# Editing a minibinder against a glycerophosphoryl diester phosphodiesterase

The binder covers a surface of helices and loops, rich in acidic and aromatic side chains, that adjoins a group of strands. The target is a glycerophosphoryl diester phosphodiesterase from Flavobacteriaceae, possibly a single domain of it.

Target sequence: MTSKCLVIGHRGAKAYVAENTLESIQKALDFNVDGIEIDVHCCASGELVVFHDFTLDRMTNGNGKLEEYTLSELKDFLVDGQYKIPTLEEVIQLIDRKSLLNIELKGKHTAEATCLTIQDYVDHKGWAYTDFLVSSFDYHELEDAFKTNRHIPLGVLTNDNMDEALAVAETIRAQAINPNFKIVNRDNVKLAQDKNYNVNVWTVNDAADIKRMKAYGVHAIISDTPDKV

Starting binder, 84 residues: DDDEDDEALRRFAKFIVKQFPKDKDEPDEKLRELYKQLLEAAKKVLKNPGDGDNQEEFRKRFHAYQDYRFEYKRKNQGEDEDDR

Here is the predicted structure of the unmutated complex.
């Protein structure tokens, strides 16, 4: 196997098209990315929607907590004045297995529904578990994902503690550590890789940082500008 | 693979004990108390590794510590502005 650094589009292609929209994801696919990262929440009517913030105010013409709206209500808002908030299933269908899908569990209590959605696509719609990575900063959500379906690849996100992330990863048999690029160095990347974890760094946009991450031998780079990785 | 899961939990408990006294520098009193409770539960797991009650208590204390730490960081320290 060649030691190729994979390219993952952050929330699609966030630098070019509004984050976490079908249009941003299509832009990332147009760049031939290896993977696409998105964020999911559970809305008031129970569906998984793709959105980063806990409130609507920054990205939409709506306001307040996303989790308090039904899917029908969320679909009436406009992202960046022109796009719709997608469902997880709409994103899966758009990708159509053309790239890996890294699903971050951003909202509360999203793990079980996410894993059951993945399981349905694998069992009934021709997908493979290796088409997915489920990641979170919330170790409780990762434990819930592990309990729901052990076949789903998991990634441990961390801002500030590589050793803690590695210790947690062992308890849930995770496949990846997804650290903030600012805390990695050649030694801790090597340590994780020697333990057979993929290291996927985020969010790396500056050319010098991209070059430095490649030199450390990271498995993947998550970028707002995936075309420049 | 219950034996592998038990051993992974024991190694995590060992990691927690190794990180004592990290809580000395934590300014938030509730975080310090939750970490102290987690540390005590970890020590019990290490003392009697096959004891299911100790394992359950350790998981409970870990979840309580992590839930509060996650909310505390969101509220008081901020994450990197993006995220993640």
């Amino acid at each position: 196997m060649t030691s190729k650094c994979l390219v993952i589009g952050h929330r699609g292609a966030k630098a070019y098209v509004a984050e976490n929209t079908l249009e941003s994801i299509q832009k990332a696919l147009d760049f031939n990315v290896d993977g696409i990262e998105i964020d999911v929440h559970c809305c008031a009517s129970g569906e998984l929607v793709v959105f980063h913030d806990f409130t609507l105010d920054r990205m939409t013409n709506g306001n307040g907590k996303l989790e308090e709206y039904t899917l029908s209500e969320l679909k009436d808002f406009l992202v960046d004045g022109q796009y719709k908030i997608p469902t997880l299933e709409e994103v899966i269908q758009l990708i159509d297995r053309k790239s890996l899908l890294n699903i971050e569990l951003k909202g509360k209590h999203t793990a079980e529904a996410t894993c059951l959605t993945i399981q349905d696509y694998v069992d009934h719609k021709g997908w493979a578990y290796t088409d997915f990575l489920v990641s979170s900063f919330d170790y409780h959500e990762l434990e819930d994902a592990f309990k729901t379906n052990r076949h789903i690849p998991l990634g441990v996100l961390t801002n500030d503690n590589m050793d803690e992330a590695l210790a947690v990863a062992e308890t849930i048999r995770a496949q990846a550590i997804n650290p903030n690029f600012k805390i990695v160095n050649r030694d801790n990347v090597k340590l994780a890789q020697d333990k057979n974890y993929n290291v996927n760094v985020w969010t790396v946009n500056d050319a010098a940082d991209i070059k430095r991450m490649k030199a450390y031998g990271v498995h993947a780079i998550i970028s707002d500008t995936p075309d420049k990785v | 693979d219950d034996d592998e899961d038990d051993e992974a939990l024991r190694r995590f408990a060992k990691f927690i004990v190794k990180q004592f006294p990290k809580d000395k520098d934590e300014p938030d009193e509730k975080l310090r108390e939750l970490y102290k409770q987690l540390l005590e539960a970890a020590k019990k797991v290490l003392k009697n590794p096959g004891d299911g009650d100790n394992q359950e208590e350790f998981r409970k204390r870990f979840h309580a510590y992590q839930d509060y730490r996650f909310e505390y960081k969101r509220k008081n320290q901020g994450e990197d502005e993006d995220d993640r």

All structures and effects here are computed predictions, with nothing measured at the bench. Each variant is built on and compared with the reference, the best design so far.

## 1. Aspartate 67 to arginine

The edit changes aspartate 67, in binder helix 3, to arginine. The starting design cannot be placed reliably on the target, so Asp67 has no known partners.

The predicted effect is strongly positive, and this variant becomes the reference. Arg67 forms a salt bridge with target Asp138 and rests against target His140, hydrogen bonding to it. Removing a negative charge beside Asp138 probably relieves repulsion, which may matter more than the new bonds.

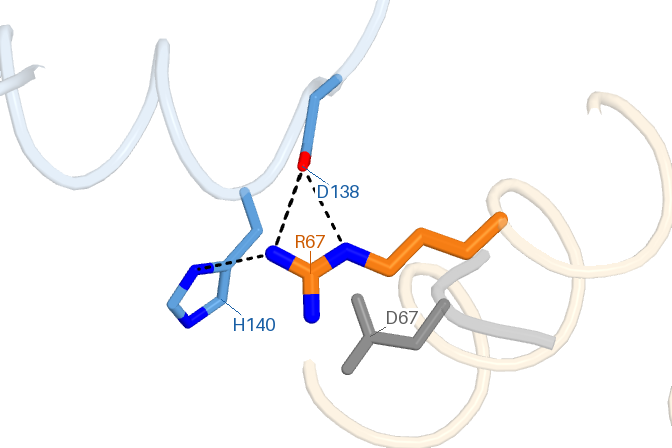
Binder aspartate 67 (gray) to arginine (orange), with target Asp138 and His140 in blue. Dashes in these pictures mark polar contacts in a single prediction; the description keeps to bonds found in a majority of the models.

## 2. Positions 63, 66 and 83

This variant changes histidine 63 to tyrosine and glutamine 66 to asparagine in helix 3, and aspartate 83 to glycine in the tail. His63 touches target His140 and Glu143, while Gln66 hydrogen bonds to the target backbone at Phe137 and Tyr139. Asp83 pairs with target Arg11 and contacts Trp202.

Together, the edits are predicted to impair binding and are dropped. Tyr63 adds contact with target Tyr139, but Asn66 misses the Phe137 backbone and Gly83 gives up the salt bridge. These losses may explain the decline, though no edit is isolated.

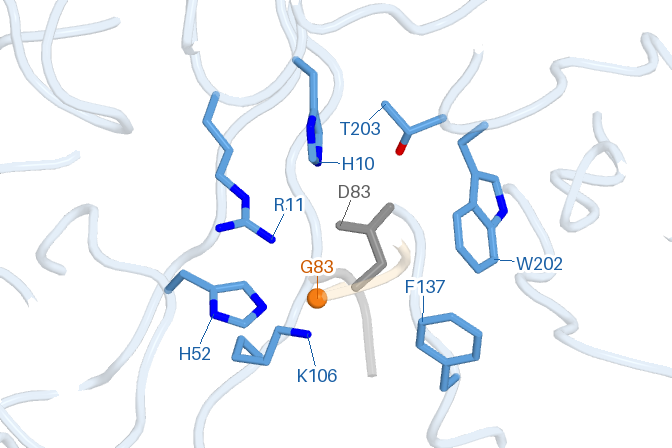
Binder aspartate 83 to glycine, with target residues including Arg11, His52 and Trp202.

## 3. Positions 12, 15 and 80

The edits are phenylalanine 12 to leucine and phenylalanine 15 to valine in helix 1, plus aspartate 80 to glutamate in the tail. Phe12 lies against target Ala167, Val168 and Thr171, and Phe15 against target Asp163, Glu164 and Ala167. Asp80 has no lasting partner.

The set is predicted to improve binding and is carried forward. Leu12 loses target Thr171, Val15 loses target Ala167, and Glu80 grazes target His52. Elsewhere, binder Gln19 gains a hydrogen bond to target Asn161, and binder Arg69 switches from target Glu164 to Asp160. Smaller side chains may let helix 1 settle differently, but the credit belongs to the whole set.

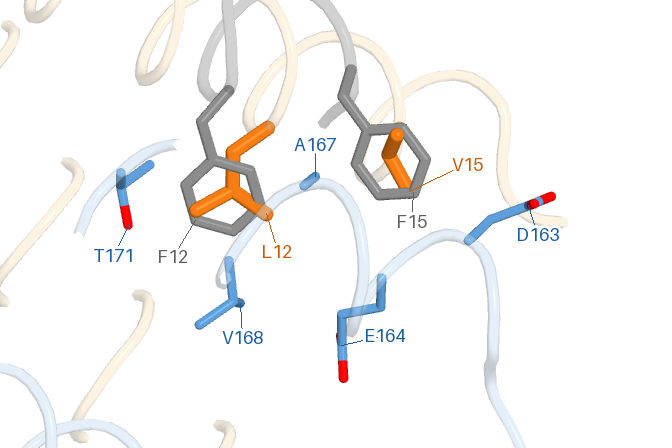
Binder phenylalanine 12 to leucine and phenylalanine 15 to valine, with target Asp163, Glu164, Ala167, Val168 and Thr171.

## 4. Positions 63, 73 and 84

Histidine 63 to tyrosine and lysine 73 to arginine, in helix 3, accompany arginine 84 to histidine at the tail's tip. His63 contacts target His140 and Glu143, Lys73 pairs with target Asp160, and Arg84 forms salt bridges with target Glu37 and Glu104.

The predicted effect is positive, so all three enter the reference. Tyr63 adds target Tyr139 while keeping the Glu143 hydrogen bond, and Arg73 has no stable contact here. His84 lacks the salt bridges but nestles against target Glu37, Phe137, Leu157, Trp202 and Ile222, its backbone hydrogen bonding to target Arg11, His52 and Lys106. Better fit may outweigh the lost charge pairs.

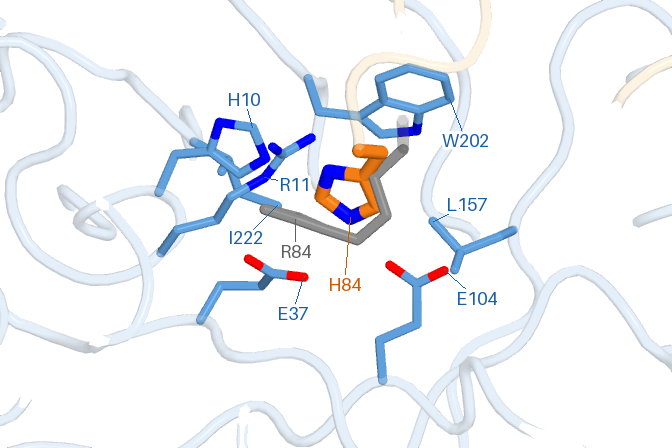
Binder arginine 84 to histidine, with target residues including Glu37, Glu104, Trp202 and Ile222.

## 5. Phenylalanine 62 to tyrosine

Changing phenylalanine 62 to tyrosine adds a hydroxyl to a helix 3 ring seated against target Tyr139, Glu164 and Val168.

This is predicted to impair binding severely, and Phe62 stays. Tyr62 keeps those neighbours and hydrogen bonds to Glu164, while binder Gln66 leaves the target backbone for that same glutamate. In this setting, the hydroxyl seems to disturb the nearby polar network without adequate compensation.

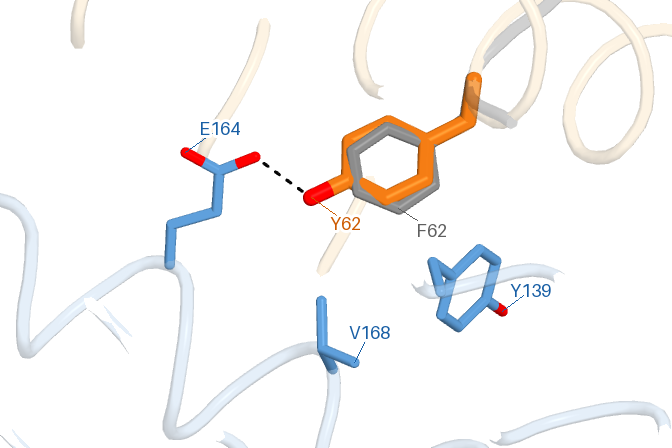
Binder phenylalanine 62 to tyrosine, with target Tyr139, Glu164 and Val168.

## 6. Positions 9, 62 and 79

This variant combines leucine 9 to alanine, phenylalanine 62 to histidine and glutamate 79 to proline. Leu9 in helix 1 brushes target Thr171, Phe62 sits against target Tyr139, Glu164 and Val168, and Glu79 in the tail has no regular partner.

The predicted effect is strongly negative, and nothing is kept. The binder has no reliable placement, so new contacts cannot be read. A smaller, more polar ring may suit position 62 poorly, though the other edits could contribute.

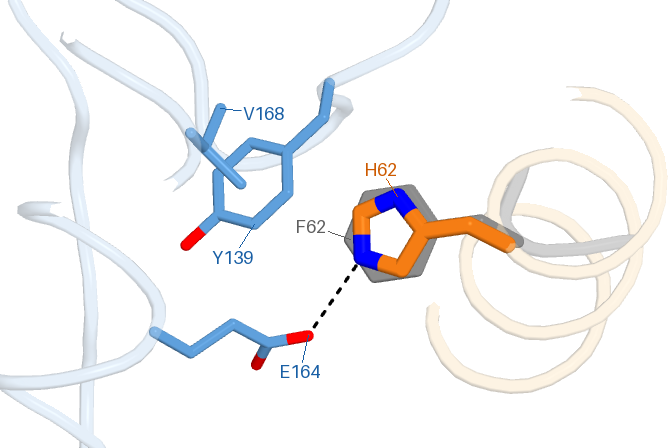
Binder phenylalanine 62 to histidine, with target Tyr139, Glu164 and Val168.

## 7. Arginine 67 to phenylalanine

The edit takes arginine 67 to phenylalanine, replacing the helix 3 partner of target Asp138 and His140.

Predicted binding is essentially unchanged, and Arg67 remains. Phe67 simply leans on Asp138. The salt bridge thus appears dispensable, suggesting that the earlier gain comes mainly from removing aspartate.

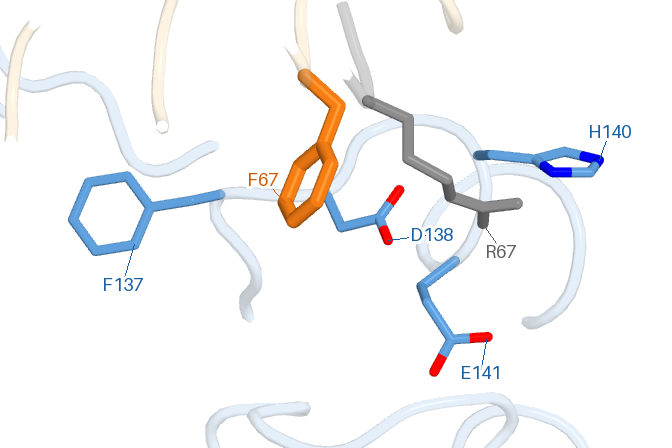
Binder arginine 67 to phenylalanine, with target Phe137, Asp138, His140 and Glu141.

## 8. Positions 9, 66 and 74

Leucine 9 to glutamate joins two helix 3 edits, glutamine 66 to phenylalanine and arginine 74 to glutamine. Leu9 and Arg74 lightly touch target Thr171 and Phe54, respectively, and Gln66 bonds to the target backbone at Phe137 and Tyr139.

With a neutral predicted effect, the reference stands. Phe66 trades those hydrogen bonds for packing against target Tyr139 and Glu164, Gln74 rests on target Phe54, and Glu9 stays peripheral. New packing may offset the lost bonds.

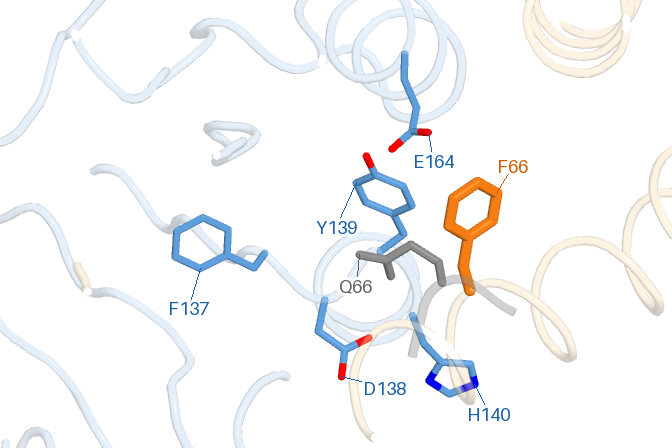
Binder glutamine 66 to phenylalanine, with target residues including Phe137, Tyr139 and Glu164.

## 9. Positions 19 and 66

Glutamine 19 to methionine, in helix 1, comes with glutamine 66 to asparagine. Gln19 hydrogen bonds to target Asn161, and Gln66 to the target backbone at Phe137 and Tyr139.

The pair is predicted to improve binding and joins the reference. Asn66 preserves the backbone bonds this time, while Met19 only skims target Asn161 and Glu164. A shorter amide may sacrifice less flexibility on binding, but the contacts do not clearly explain the gain or single out either edit.

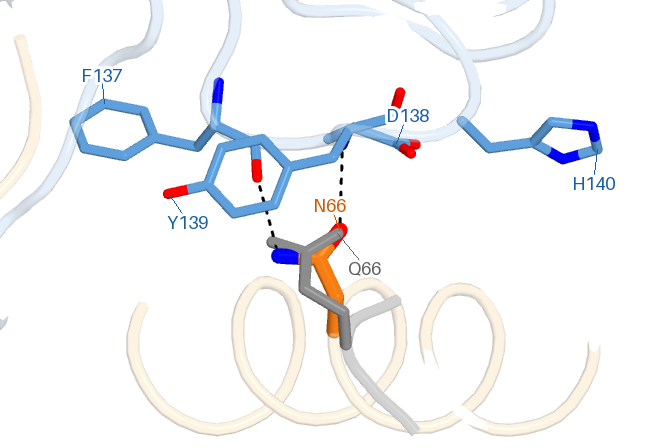
Binder glutamine 66 to asparagine, with target Phe137, Asp138, Tyr139 and His140.

## 10. Positions 62, 70 and 83

The edits are phenylalanine 62 to tyrosine, phenylalanine 70 to asparagine and aspartate 83 to glycine. In helix 3, Phe62 meets target Tyr139, Glu164 and Val168, and Phe70 meets target Phe137. Asp83 bonds to target Arg11, His52 and Lys106, close to the like-charged Glu104.

Predicted binding holds level, and none is adopted. Tyr62 again bonds to target Glu164, Asn70 bonds to the target Phe137 backbone, and Gly83 makes only glancing contacts. Tyrosine may be tolerated here because position 66, now asparagine, keeps its hold on the backbone, or because the other edits compensate.

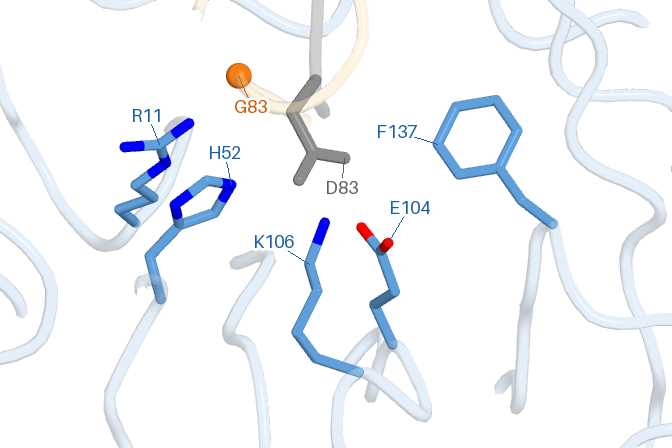
Binder aspartate 83 to glycine, with target Arg11, His52, Glu104, Lys106 and Phe137.

## 11. Aspartate 25 to serine

This variant changes aspartate 25 to serine at a loop position without persistent target contact.

The predicted effect is neutral, so Asp25 stays. Ser25 also finds no partner, probably because it lies outside the interface. Binder Asp83 loses its backbone bond to target Arg11 without evident cost.

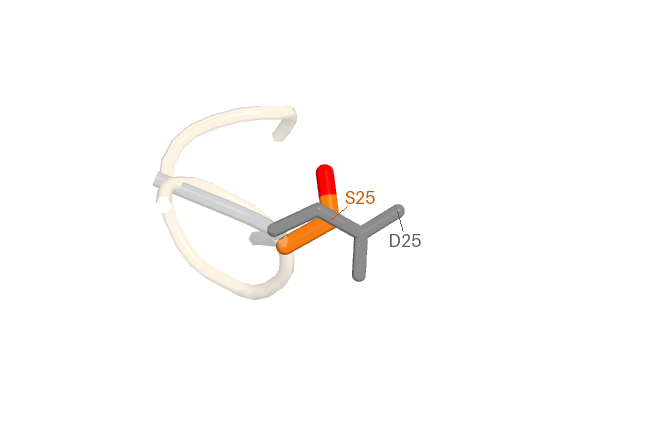
Binder aspartate 25 to serine, with no target residue near enough to draw.

## 12. Positions 8, 9 and 16

Helix 1 receives alanine 8 to isoleucine, leucine 9 to alanine and isoleucine 16 to proline. Ala8 fits against target Glu170 and Thr171, while Leu9 and Ile16 graze target Thr171 and Glu164, respectively.

The combination is predicted to impair binding greatly and is discarded. No dependable bound arrangement emerges. Proline, lacking a backbone amide hydrogen, may break the helix, and isoleucine may crowd position 8, but these causes cannot be separated.

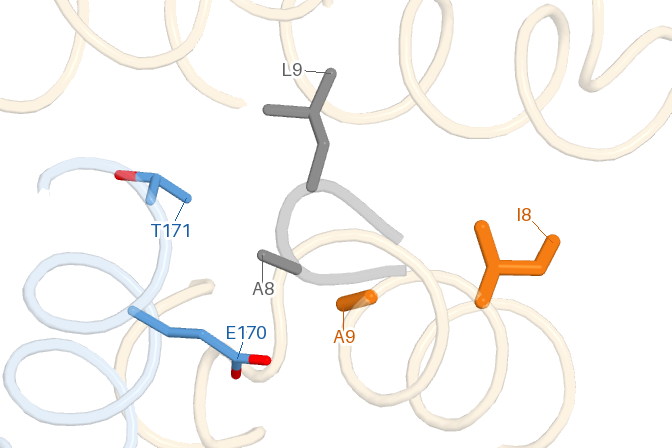
Binder alanine 8 to isoleucine and leucine 9 to alanine, overlaid on the reference pose with target Glu170 and Thr171.

## 13. Aspartate 83 to glycine

Aspartate 83 to glycine now appears alone, replacing the tail residue that bonds to target Arg11, His52 and Lys106 near Glu104.

Little changes in predicted binding, and Asp83 is retained. Gly83 makes only faint contacts, but binder Asp82 takes over target His52 and Lys106, and binder Glu80 pairs with target Lys14. Neighbouring acids in the tail can apparently substitute for each other.

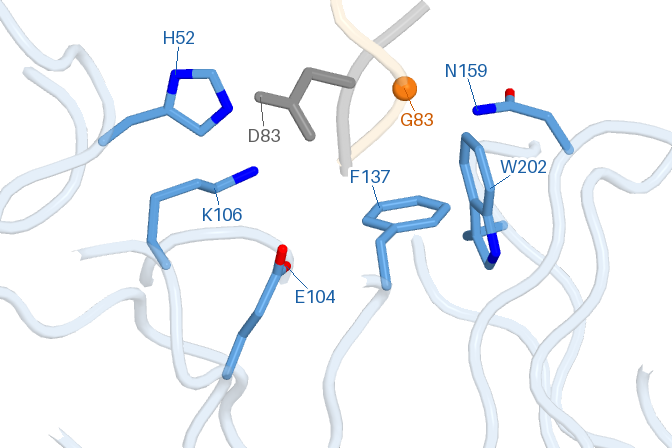
Binder aspartate 83 to glycine, with target residues including His52, Glu104 and Lys106.

## 14. Positions 5, 19 and 67

Aspartate 5 to tyrosine and methionine 19 to lysine, in helix 1, accompany arginine 67 to serine. Asp5 pairs with target Arg173, Met19 skims target Asn161 and Glu164, and Arg67 engages target Asp138 and His140.

The net predicted effect is negligible, leaving the reference unchanged. Tyr5 rests on target Thr171, Lys19 pairs with target Glu164, and Ser67 hydrogen bonds to target Asp138. Binder Arg59 also gains a salt bridge with target Glu143, so gains may balance losses.

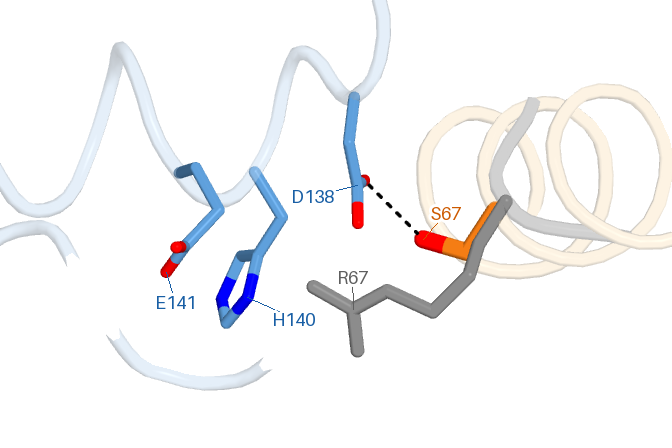
Binder arginine 67 to serine, with target Asp138, His140 and Glu141.

## 15. Aspartate 51 to asparagine

Changing aspartate 51 to asparagine neutralizes a loop residue with no consistent target partner.

Binding is predicted to stay about the same, and the edit is not kept. Asn51 likewise makes no lasting contact, so this charge probably matters little.

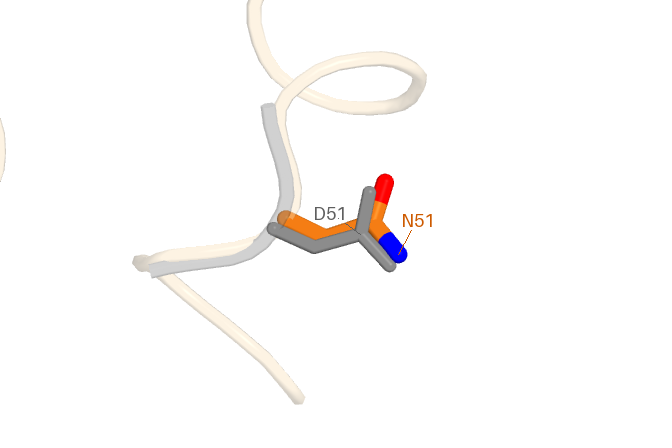
Binder aspartate 51 to asparagine, with no target residue near enough to draw.

## The resulting design and what the target favors

Variant 9 is the best overall, with predicted binding far better than the start. It carries Leu12, Val15, Met19, Tyr63, Asn66, Arg67, Arg73, Glu80 and His84.

Final binder: DDDEDDEALRRLAKVIVKMFPKDKDEPDEKLRELYKQLLEAAKKVLKNPGDGDNQEEFRKRFYAYNRYRFEYRRKNQGEEEDDH

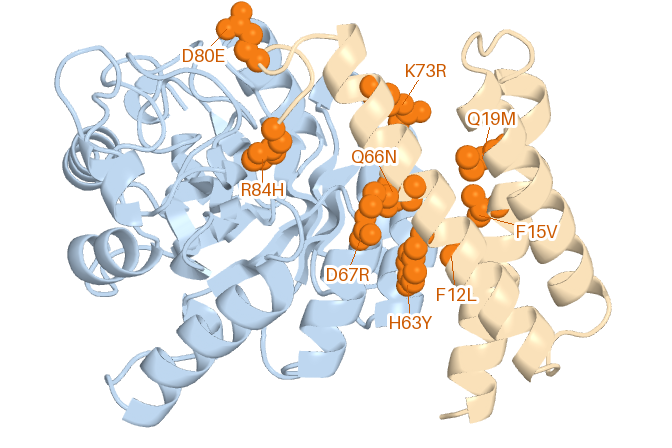
The final complex, with the target pale blue, the binder pale orange and side chains that differ from the start as orange spheres.

The predictions favor an interface centred on binder helix 3, with Phe62 against target Tyr139 and Val168, Tyr63 reaching target Glu143, and a short amide at 66 bonding to the target backbone. Position 67, beside target Asp138, accepts arginine, phenylalanine or, alongside other edits, serine. In the final model, binder Phe70 covers target Phe137, while binder Arg69 and Arg73 pair with target Glu164 and Asp160.

On helix 1, the predictions favor modest nonpolar side chains at 8, 12 and 15, flanked by binder Asp5 and Arg11 pairing with target Arg173 and Glu170. In the tail, they favor His84 against target Trp202 and Ile222, with an acid near target Lys106. These preferences rest largely on grouped edits and modelled contacts.

The predictions argue most clearly against aspartate at 67. They also counsel caution with polar rings at 62, where the result depends on context, and against combining bulk at 8 with proline inside helix 1.